Substitutions in a nanobody against a DUF1878 domain-containing protein

The target is a DUF1878 domain-containing protein from Bacillaceae, or possibly one domain of it. The site is a mostly helical surface with a few loop residues, including the end of the chain.

Target sequence: METIEERVERLEFYNELTVKSIDLSAYPFYALIMENKLTEEEMQETEELCTRLAKKYEVMQEEGFVHYTALLIEFAGMLTPKLKPRQAIMALRDQDLFLPLMKKLYELSLTYE

Starting nanobody (VHH): EVQLVESGGGLVQPGRSLTLSCAASGFSVSTNAMTWYRQAPGKQRELVAFIVRDFKLYADSVKGRFTISRDNAKNSIYLQMNSLRPEDTALYYCAALVPSPTRPDYSETYWGQGTQVTVSS

Here is the predicted structure of the unmutated complex.
Amino acid sequence: METIEERVERLEFYNELTVKSIDLSAYPFYALIMENKLTEEEMQETEELCTRLAKKYEVMQEEGFVHYTALLIEFAGMLTPKLKPRQAIMALRDQDLFLPLMKKLYELSLTYE
Amino acid sequence: EVQLVESGGGLVQPGRSLTLSCAASGFSVSTNAMTWYRQAPGKQRELVAFIVRDFKLYADSVKGRFTISRDNAKNSIYLQMNSLRPEDTALYYCAALVPSPTRPDYSETYWGQGTQVTVSS
């Protein structure tokens, strides 16, 4: 009968084989999560933040706003400390997640250095 | 209770320097986004500088002249303003982005009362 410790070791080995078998360059956000050891809850919190800001961005566009710096401030301020803001923006953009928002946030991050 | 208290404003001559302080209570400056805004009479409030952890942003109009910094022990942020110009004349506000106590996936912005900076000869 497999012990808990033996099961963890087997699953860790299978995970290593799985990671070796996939091209993570197509999934830069997932790569960033693994490299920085985000928990599932932290990943979910990041996605929820982006969902909320994407909706805010749509409303701001509909209302005729021309300045969107508040979105970058909120993203950087609410983002898990495990991630650097510009790295997260690039990873999400390059994985086609929340794309209109991430393009705007990237543009803003270059303007305010 | 979240509170922000700005200080250090005053009248200075063009080309001189001034340091603004913002003392925070009710939350930690080490983990929360902190912003300096300014508003001149008849103008919209504009971002001046932003800090969260090691990430900093500056408006193009102050880049190279102003520096935002943080002192975690005093729970304060600062704005070092060098090479001041008459167009820097404004009421300067400290602001903090703090998670909402009722909606933890949302944030609220808290503002200080402001400190006046006047740059004239």

All structures here are predicted, and every binding outcome is inferred from them rather than measured. Numbering is sequential along each chain, with no antibody scheme, and residues belong to the nanobody unless marked as the target's.

At the start, CDR2 and framework Leu47 cover a patch around target Ile73, Ala76 and Tyr112, while CDR3 reaches target Arg52, Glu74 and Met78. Each round modifies the working design, meaning the best so far, and is compared with it. Substitutions carry forward only when the variant improves on it.

Round 1 pairs L97R with Y106F in CDR3. Leu97 rests against target Glu74 and Met78, and Tyr106 grazes target Arg52 and Met78. The variant is expected to be a much weaker binder. It has no reliable predicted position on the target, possibly because arginine brings a long, charged side chain where leucine fits compactly.

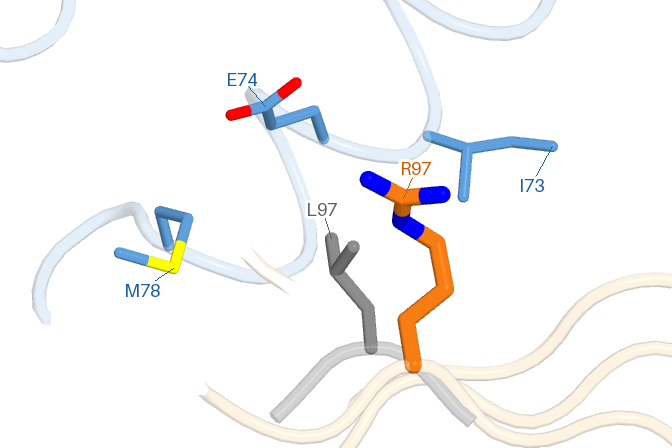
L97R beside target Ile73, Glu74 and Met78, with the old side chain gray, the new one orange and target residues blue. In every panel, a dashed line is a polar contact in that particular model; the text counts only contacts that most of the models share.

Round 2 tries F50Y in CDR2 with L97W. Phe50 lies on target Ile73 and Ala76, and Leu97 on target Glu74 and Met78. By the score, the result is far inferior. The complex cannot be placed with confidence. Both substitutions add bulk, so crowding is plausible, though either could be responsible.

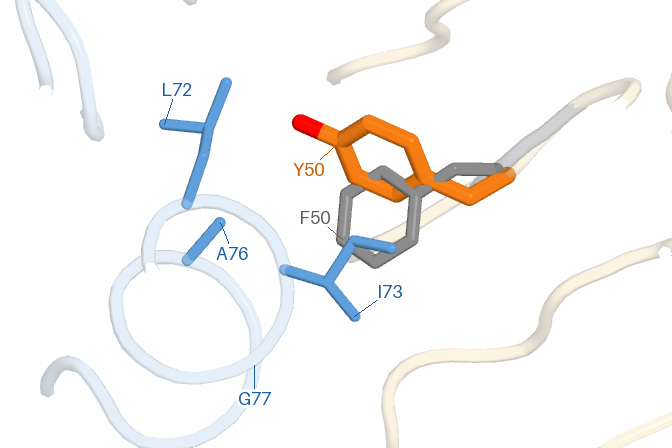
F50Y overlaid on the earlier pose, with target Leu72, Ile73, Ala76 and Gly77.

Round 3 makes R53Y and F55Y in CDR2, where Arg53 touches target Pro81 and Phe55 touches target Ala76 and Pro85. This variant is expected to be a stronger binder and becomes the working design. Both tyrosines keep those partners, while Val52 loses target Ala76. Aromatic rings often stack well against proline, which may help at position 53, but the credit cannot be divided between the two.

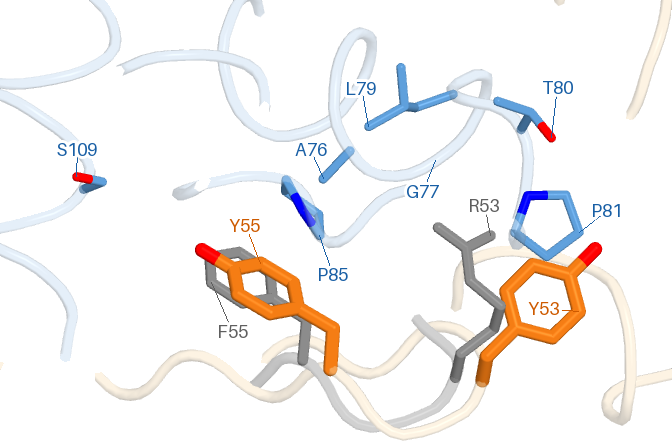
F55Y and R53Y near target Ala76, Pro81 and Pro85.

Round 4 combines Y53R with Y106F. Tyr53 sits against target Pro81, and Tyr106 now leans on target Arg52. The pair is inferior by the score. Each replacement keeps the same partner, so the contacts do not explain the drop, although it fits a preference for tyrosine at either position.

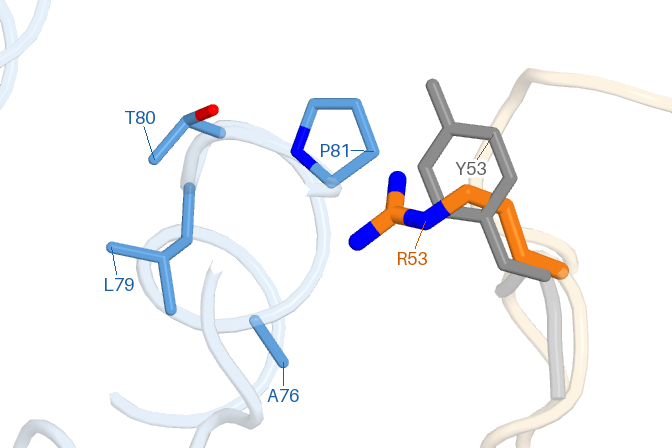
Y53R near target Leu79, Thr80 and Pro81.

In round 5 the substitutions are Y53F and S107T. Tyr53 contacts target Pro81, while Ser107 in CDR3 hydrogen bonds to target Glu74 and touches target Met78. A weaker binder is expected. Those contacts survive, and Leu57, Tyr58 and Lys63 gain interactions with target Glu113, including a salt bridge from the lysine, but Leu97 loses target Gly77. Perhaps threonine's extra methyl nudges CDR3, or the hydroxyl of Tyr53 matters.

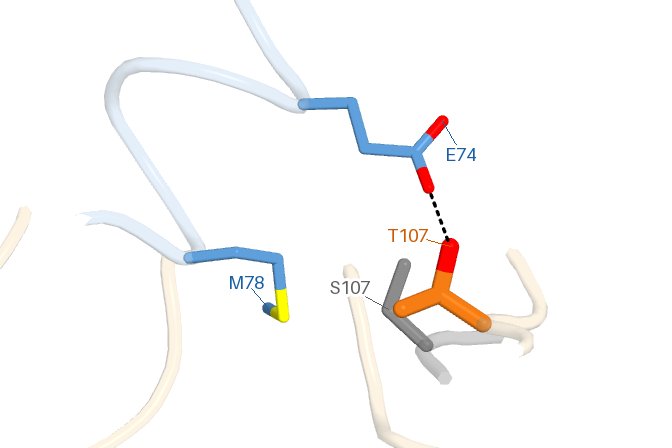
S107T beside target Glu74 and Met78.

Round 6 introduces L57N and D105F. Leu57 in CDR2 nestles against target Leu72 and Tyr112, and the backbone of Asp105 in CDR3 hydrogen bonds to target Arg52. The variant is far inferior by the score, with no dependable binding geometry. A backbone bond need not depend on the side chain, so the likelier cause is polar asparagine in a hydrophobic spot.

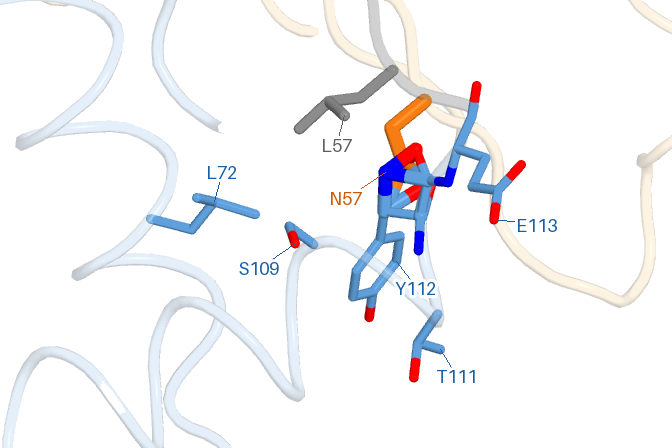
L57N among target Leu72, Tyr112 and Glu113.

Round 7 brings together A59Q and S107I. Ala59 in CDR2 only brushes target Tyr112, whereas Ser107 bonds to target Glu74 and contacts target Met78. This is expected to be a much weaker binder, and its placement is uncertain. Isoleucine cannot make serine's side-chain hydrogen bond, and both replacements are larger, so lack of room may contribute.

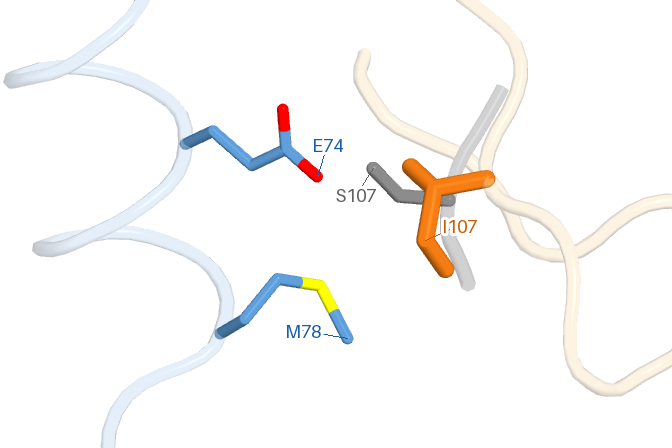
S107I next to target Glu74 and Met78.

Round 8 changes two CDR2 neighbors with Y58L and A59R. Tyr58 shares a backbone-to-backbone hydrogen bond with target Tyr112, which Ala59 just reaches. By the score the variant is far inferior. Leu58 bonds to the backbone of target Glu113 instead, Arg59 lies against target Tyr112, and Asp60 gains a backbone bond with target Thr111, while Ser107 loses target Met78. The new contacts may come at the price of a poorer overall fit.

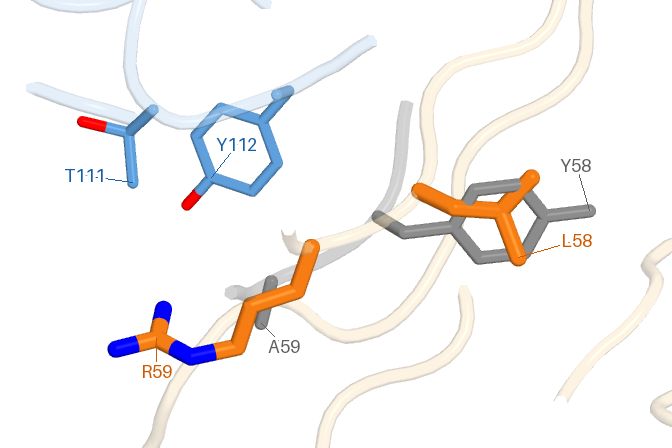
Y58L and A59R alongside target Thr111 and Tyr112.

Round 9 tests Y58A with L97R. Tyr58 has its backbone bond to target Tyr112, and Leu97 touches target Glu74, Gly77 and Met78. The expectation is a much weaker binder, for which no convincing complex emerges. Arginine at 97 has now fared badly with different companions, which suggests that the nearby target glutamate does not make this a good place for a positive charge.

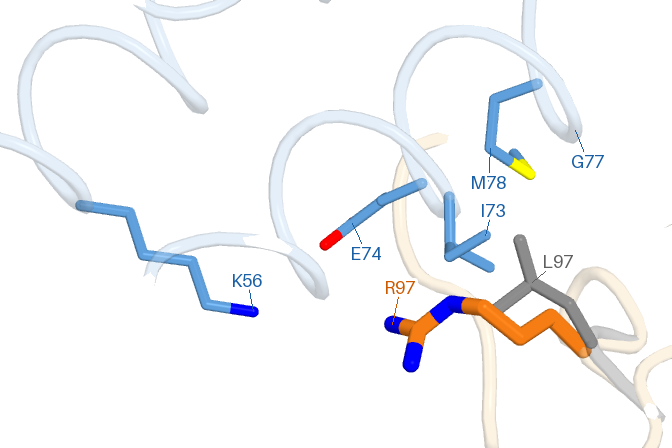
L97R superimposed on the earlier pose, near target Glu74, Gly77 and Met78.

Round 10 applies F50K and L57I. Phe50 covers target Ile73 and Ala76, and Leu57 meets target Leu72 and Tyr112. The outcome is far inferior by the score, and the binding mode is unresolved. Burying lysine against nonpolar residues is the more obvious suspect, though isoleucine's different branching could also hurt.

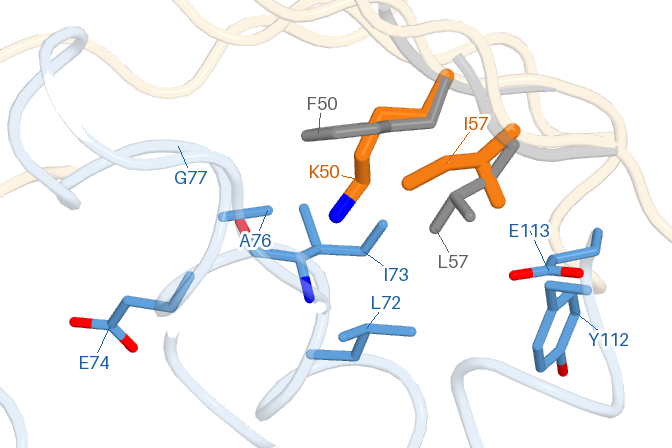
L57I and F50K laid onto the earlier pose, with target Leu72, Ile73, Ala76 and Tyr112.

Round 11 adds charges through L57E and Y106K. Leu57 contacts target Leu72 and Tyr112, and Tyr106 contacts target Arg52. The variant is expected to be a far weaker binder. There is no trustworthy pose to inspect, but glutamate probably suits the hydrophobic patch poorly, and lysine could be repelled by the target arginine.

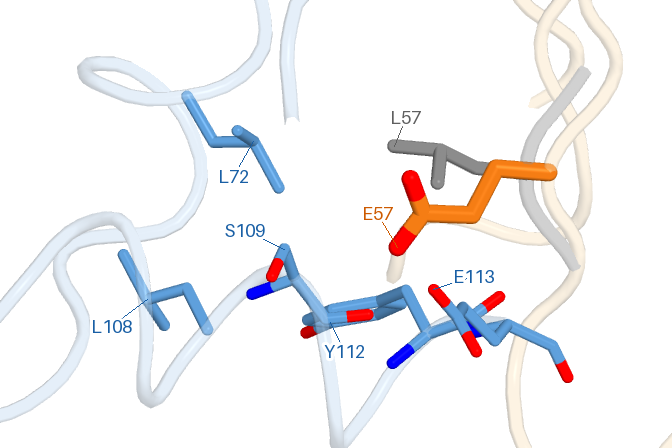
L57E overlaid on the earlier pose, near target Leu72, Tyr112 and Glu113.

Round 12 is a single substitution, P99R, at a CDR3 proline with no consistent target contact. It is superior by the score and joins Tyr53 and Tyr55 in the working design. Arg99 lies along target Met78 and hydrogen bonds to its backbone. Tyr58 gains a backbone bond with target Glu113, while Tyr106 loses target Arg52 and Ser107 loses its bond to target Glu74. Target Met78 ends a helix, where exposed carbonyls welcome a positively charged donor, and that likely explains the gain.

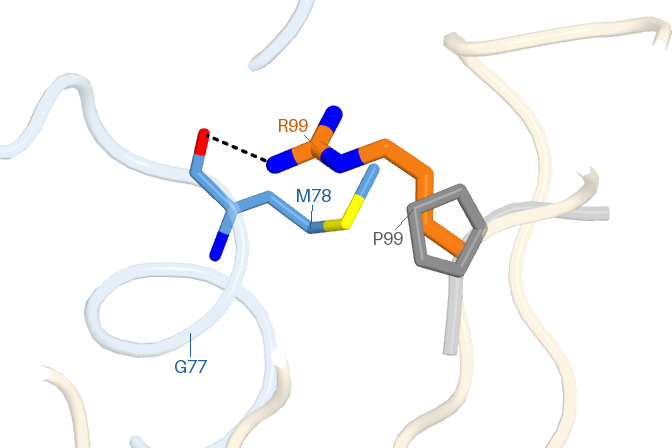
P99R beside target Gly77 and Met78.

Round 13 makes R99Y and D105L. Arg99 bonds to the backbone of target Met78, and Asp105 holds target Arg52 through its own backbone while sitting near the like charge of target Glu48. The result is expected to be a weaker binder. Tyr99 still touches target Met78 but makes no hydrogen bond. Leu105 keeps the backbone bond and contacts target Glu45 and Glu48, and Tyr106 regains target Arg52. The added packing apparently does not repay the loss of arginine's bond.

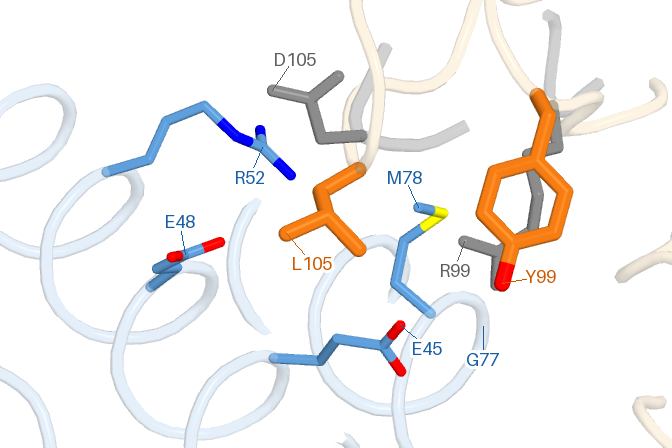
D105L and R99Y with target Glu45, Glu48, Arg52 and Met78.

Round 14 pairs V98I with D105G in CDR3. Val98 has no lasting contact with the target, and Asp105 sits by target Glu48 and Arg52. The variant is about level by the score, so the working design stays. Ile98 makes no steady contact either, Gly105 keeps the backbone bond, and Tyr106 again touches target Arg52. The aspartate side chain therefore seems dispensable.

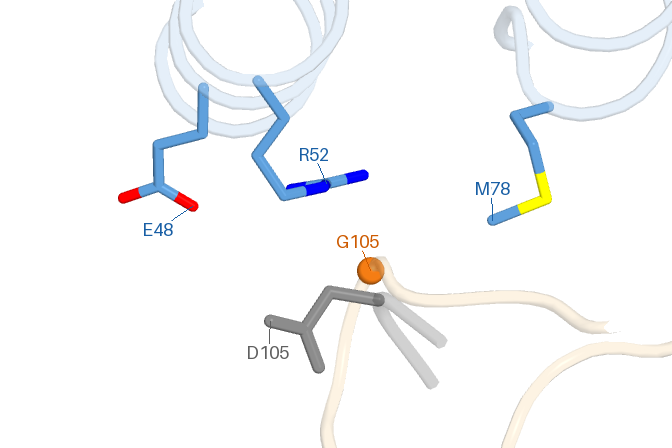
D105G near target Glu48, Arg52 and Met78.

Round 15 tries F50I alone, replacing the ring that spans target Ile73 and Ala76. A much weaker binder is expected. Ile50 reaches only target Ile73, and Val52 picks up target Ala76. With nothing else substituted, this points to a need for phenylalanine's broad, flat shape as well as its hydrophobicity.

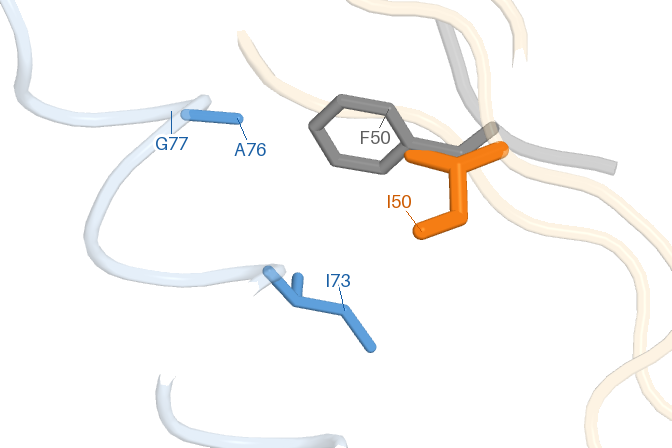
F50I with target Ile73, Ala76 and Gly77.

Round 16 combines Y58D and D105T. Tyr58 touches target Glu113 and shares a backbone bond with it, while Asp105 lies near target Glu48 and bonds to target Arg52. Predicted binding is essentially unchanged, and neither substitution is kept. Asp58 only skims target Tyr112 and Glu113. Thr105 retains the backbone bond and touches target Glu45, and Tyr106 returns to target Arg52. Either both positions are fairly tolerant or their effects cancel.

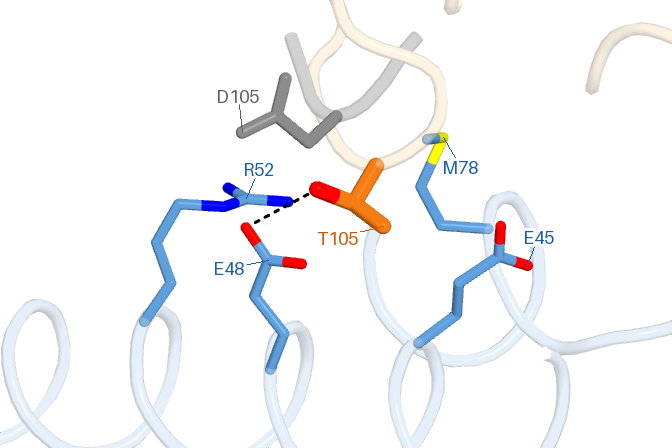
D105T among target Glu45, Glu48 and Arg52.

Round 17 makes only Y55M, where Tyr55 rests on target Ala76 and Pro85. It is far inferior by the score. Met55 keeps target Pro85 but trades target Ala76 for target Leu72. Val52 also loses target Gly77, and Tyr58 loses its backbone bond with target Glu113. A rigid ring may seat CDR2 in a way that flexible methionine cannot.

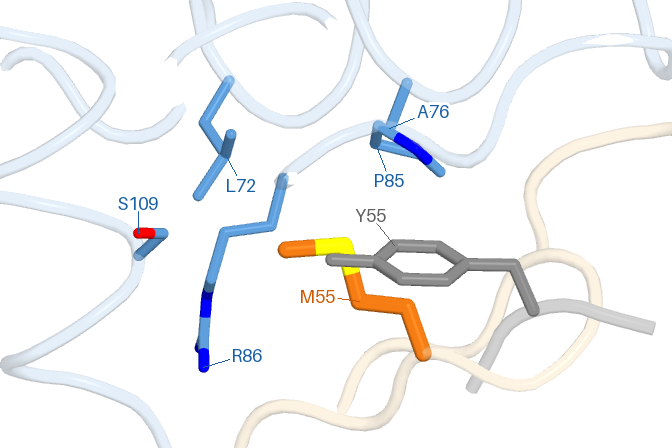
Y55M near target Leu72, Ala76 and Pro85.

Round 18 introduces R99W and D105E. Arg99 touches and bonds to target Met78, and Asp105 neighbors target Glu48 while bonding to target Arg52. This variant is expected to be a much weaker binder. Trp99 contacts target Met78 without the hydrogen bond, and Glu105 keeps its backbone bond. As in round 13, an aromatic ring seems a poor replacement for arginine, though the longer acid at 105 may share the blame.

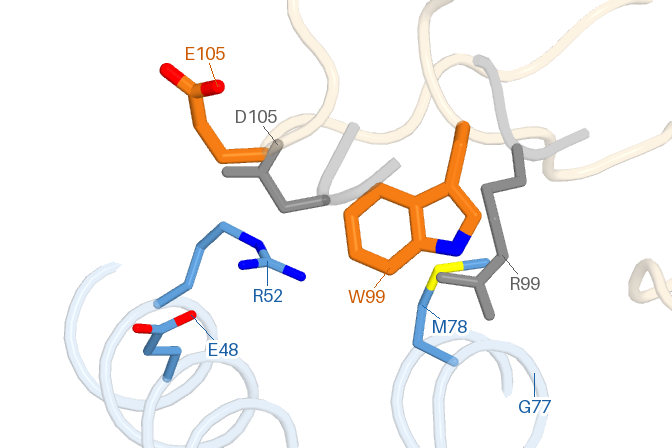
R99W and D105E with target Glu48, Arg52, Gly77 and Met78.

Round 19 tries A33G in CDR1 with S107G. Ala33 lightly touches target Gly77, and Ser107 lies against target Met78. The variant is superior by the score and becomes the working design. Gly33 has no steady contact and Gly107 only grazes target Met78. Tyr55 now touches and hydrogen bonds to target Glu113, Lys63 stops packing against that residue, and the backbone bond of Tyr58 moves to target Tyr112. Removing side chains may let the nanobody settle better, though neither glycine is tested alone.

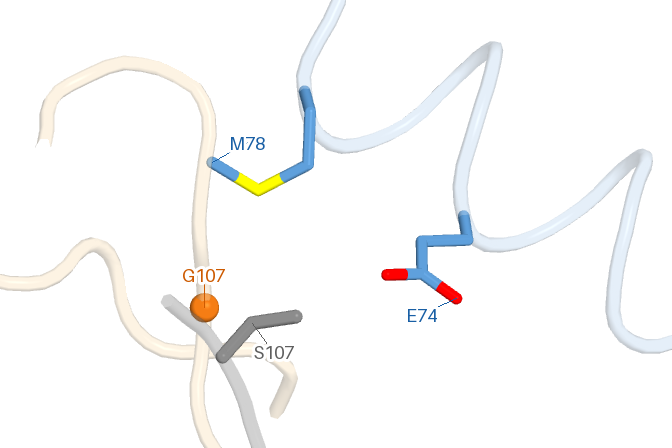
S107G beside target Glu74 and Met78.

The best design overall is the one from round 19, carrying A33G, R53Y, F55Y, P99R and S107G. It is expected to be a much stronger binder than the start, and its interface is predicted with confidence.

Final sequence: EVQLVESGGGLVQPGRSLTLSCAASGFSVSTNGMTWYRQAPGKQRELVAFIVYDYKLYADSVKGRFTISRDNAKNSIYLQMNSLRPEDTALYYCAALVRSPTRPDYGETYWGQGTQVTVSS

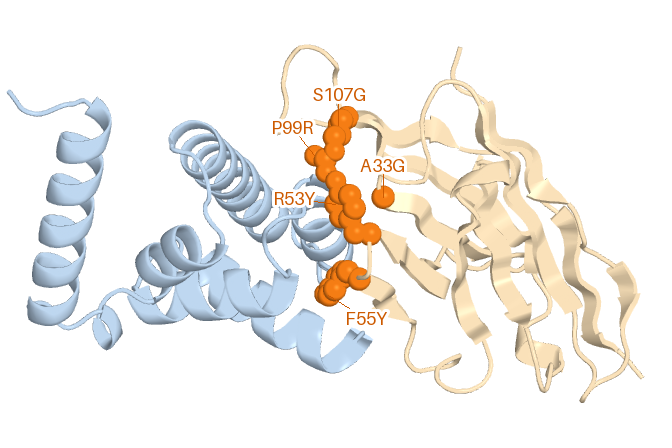
The whole final complex, with the target pale blue, the nanobody pale orange and side chains that differ from the start as orange spheres.

For this target, the predictions favor a closely fitted aromatic and hydrophobic CDR2 face. That means Phe50 on target Ile73 and Ala76, Tyr53 on target Pro81, Tyr55 on target Ala76 and Pro85 with a bond to target Glu113, and Leu57 against target Leu72 and Tyr112. Framework Leu47 and Lys63 add contacts but are never varied. In CDR3, the predictions favor leucine at 97 and an arginine at 99 that bonds to the backbone of target Gly77 and Met78. Glycines at 33 and 107 are favored as a pair, while position 105 bonds through its backbone and appears to accept small residues.

The evidence is cleanest at 50, 55 and 99, where single substitutions isolate the effect. The predictions argue against trading the rings at 50 and 55 for nonaromatic chains. Less directly, from paired substitutions, they also argue against polar or charged residues at 50 and 57, large or charged ones at 97, aromatic rings at 99, and extra bulk at 59 or 107.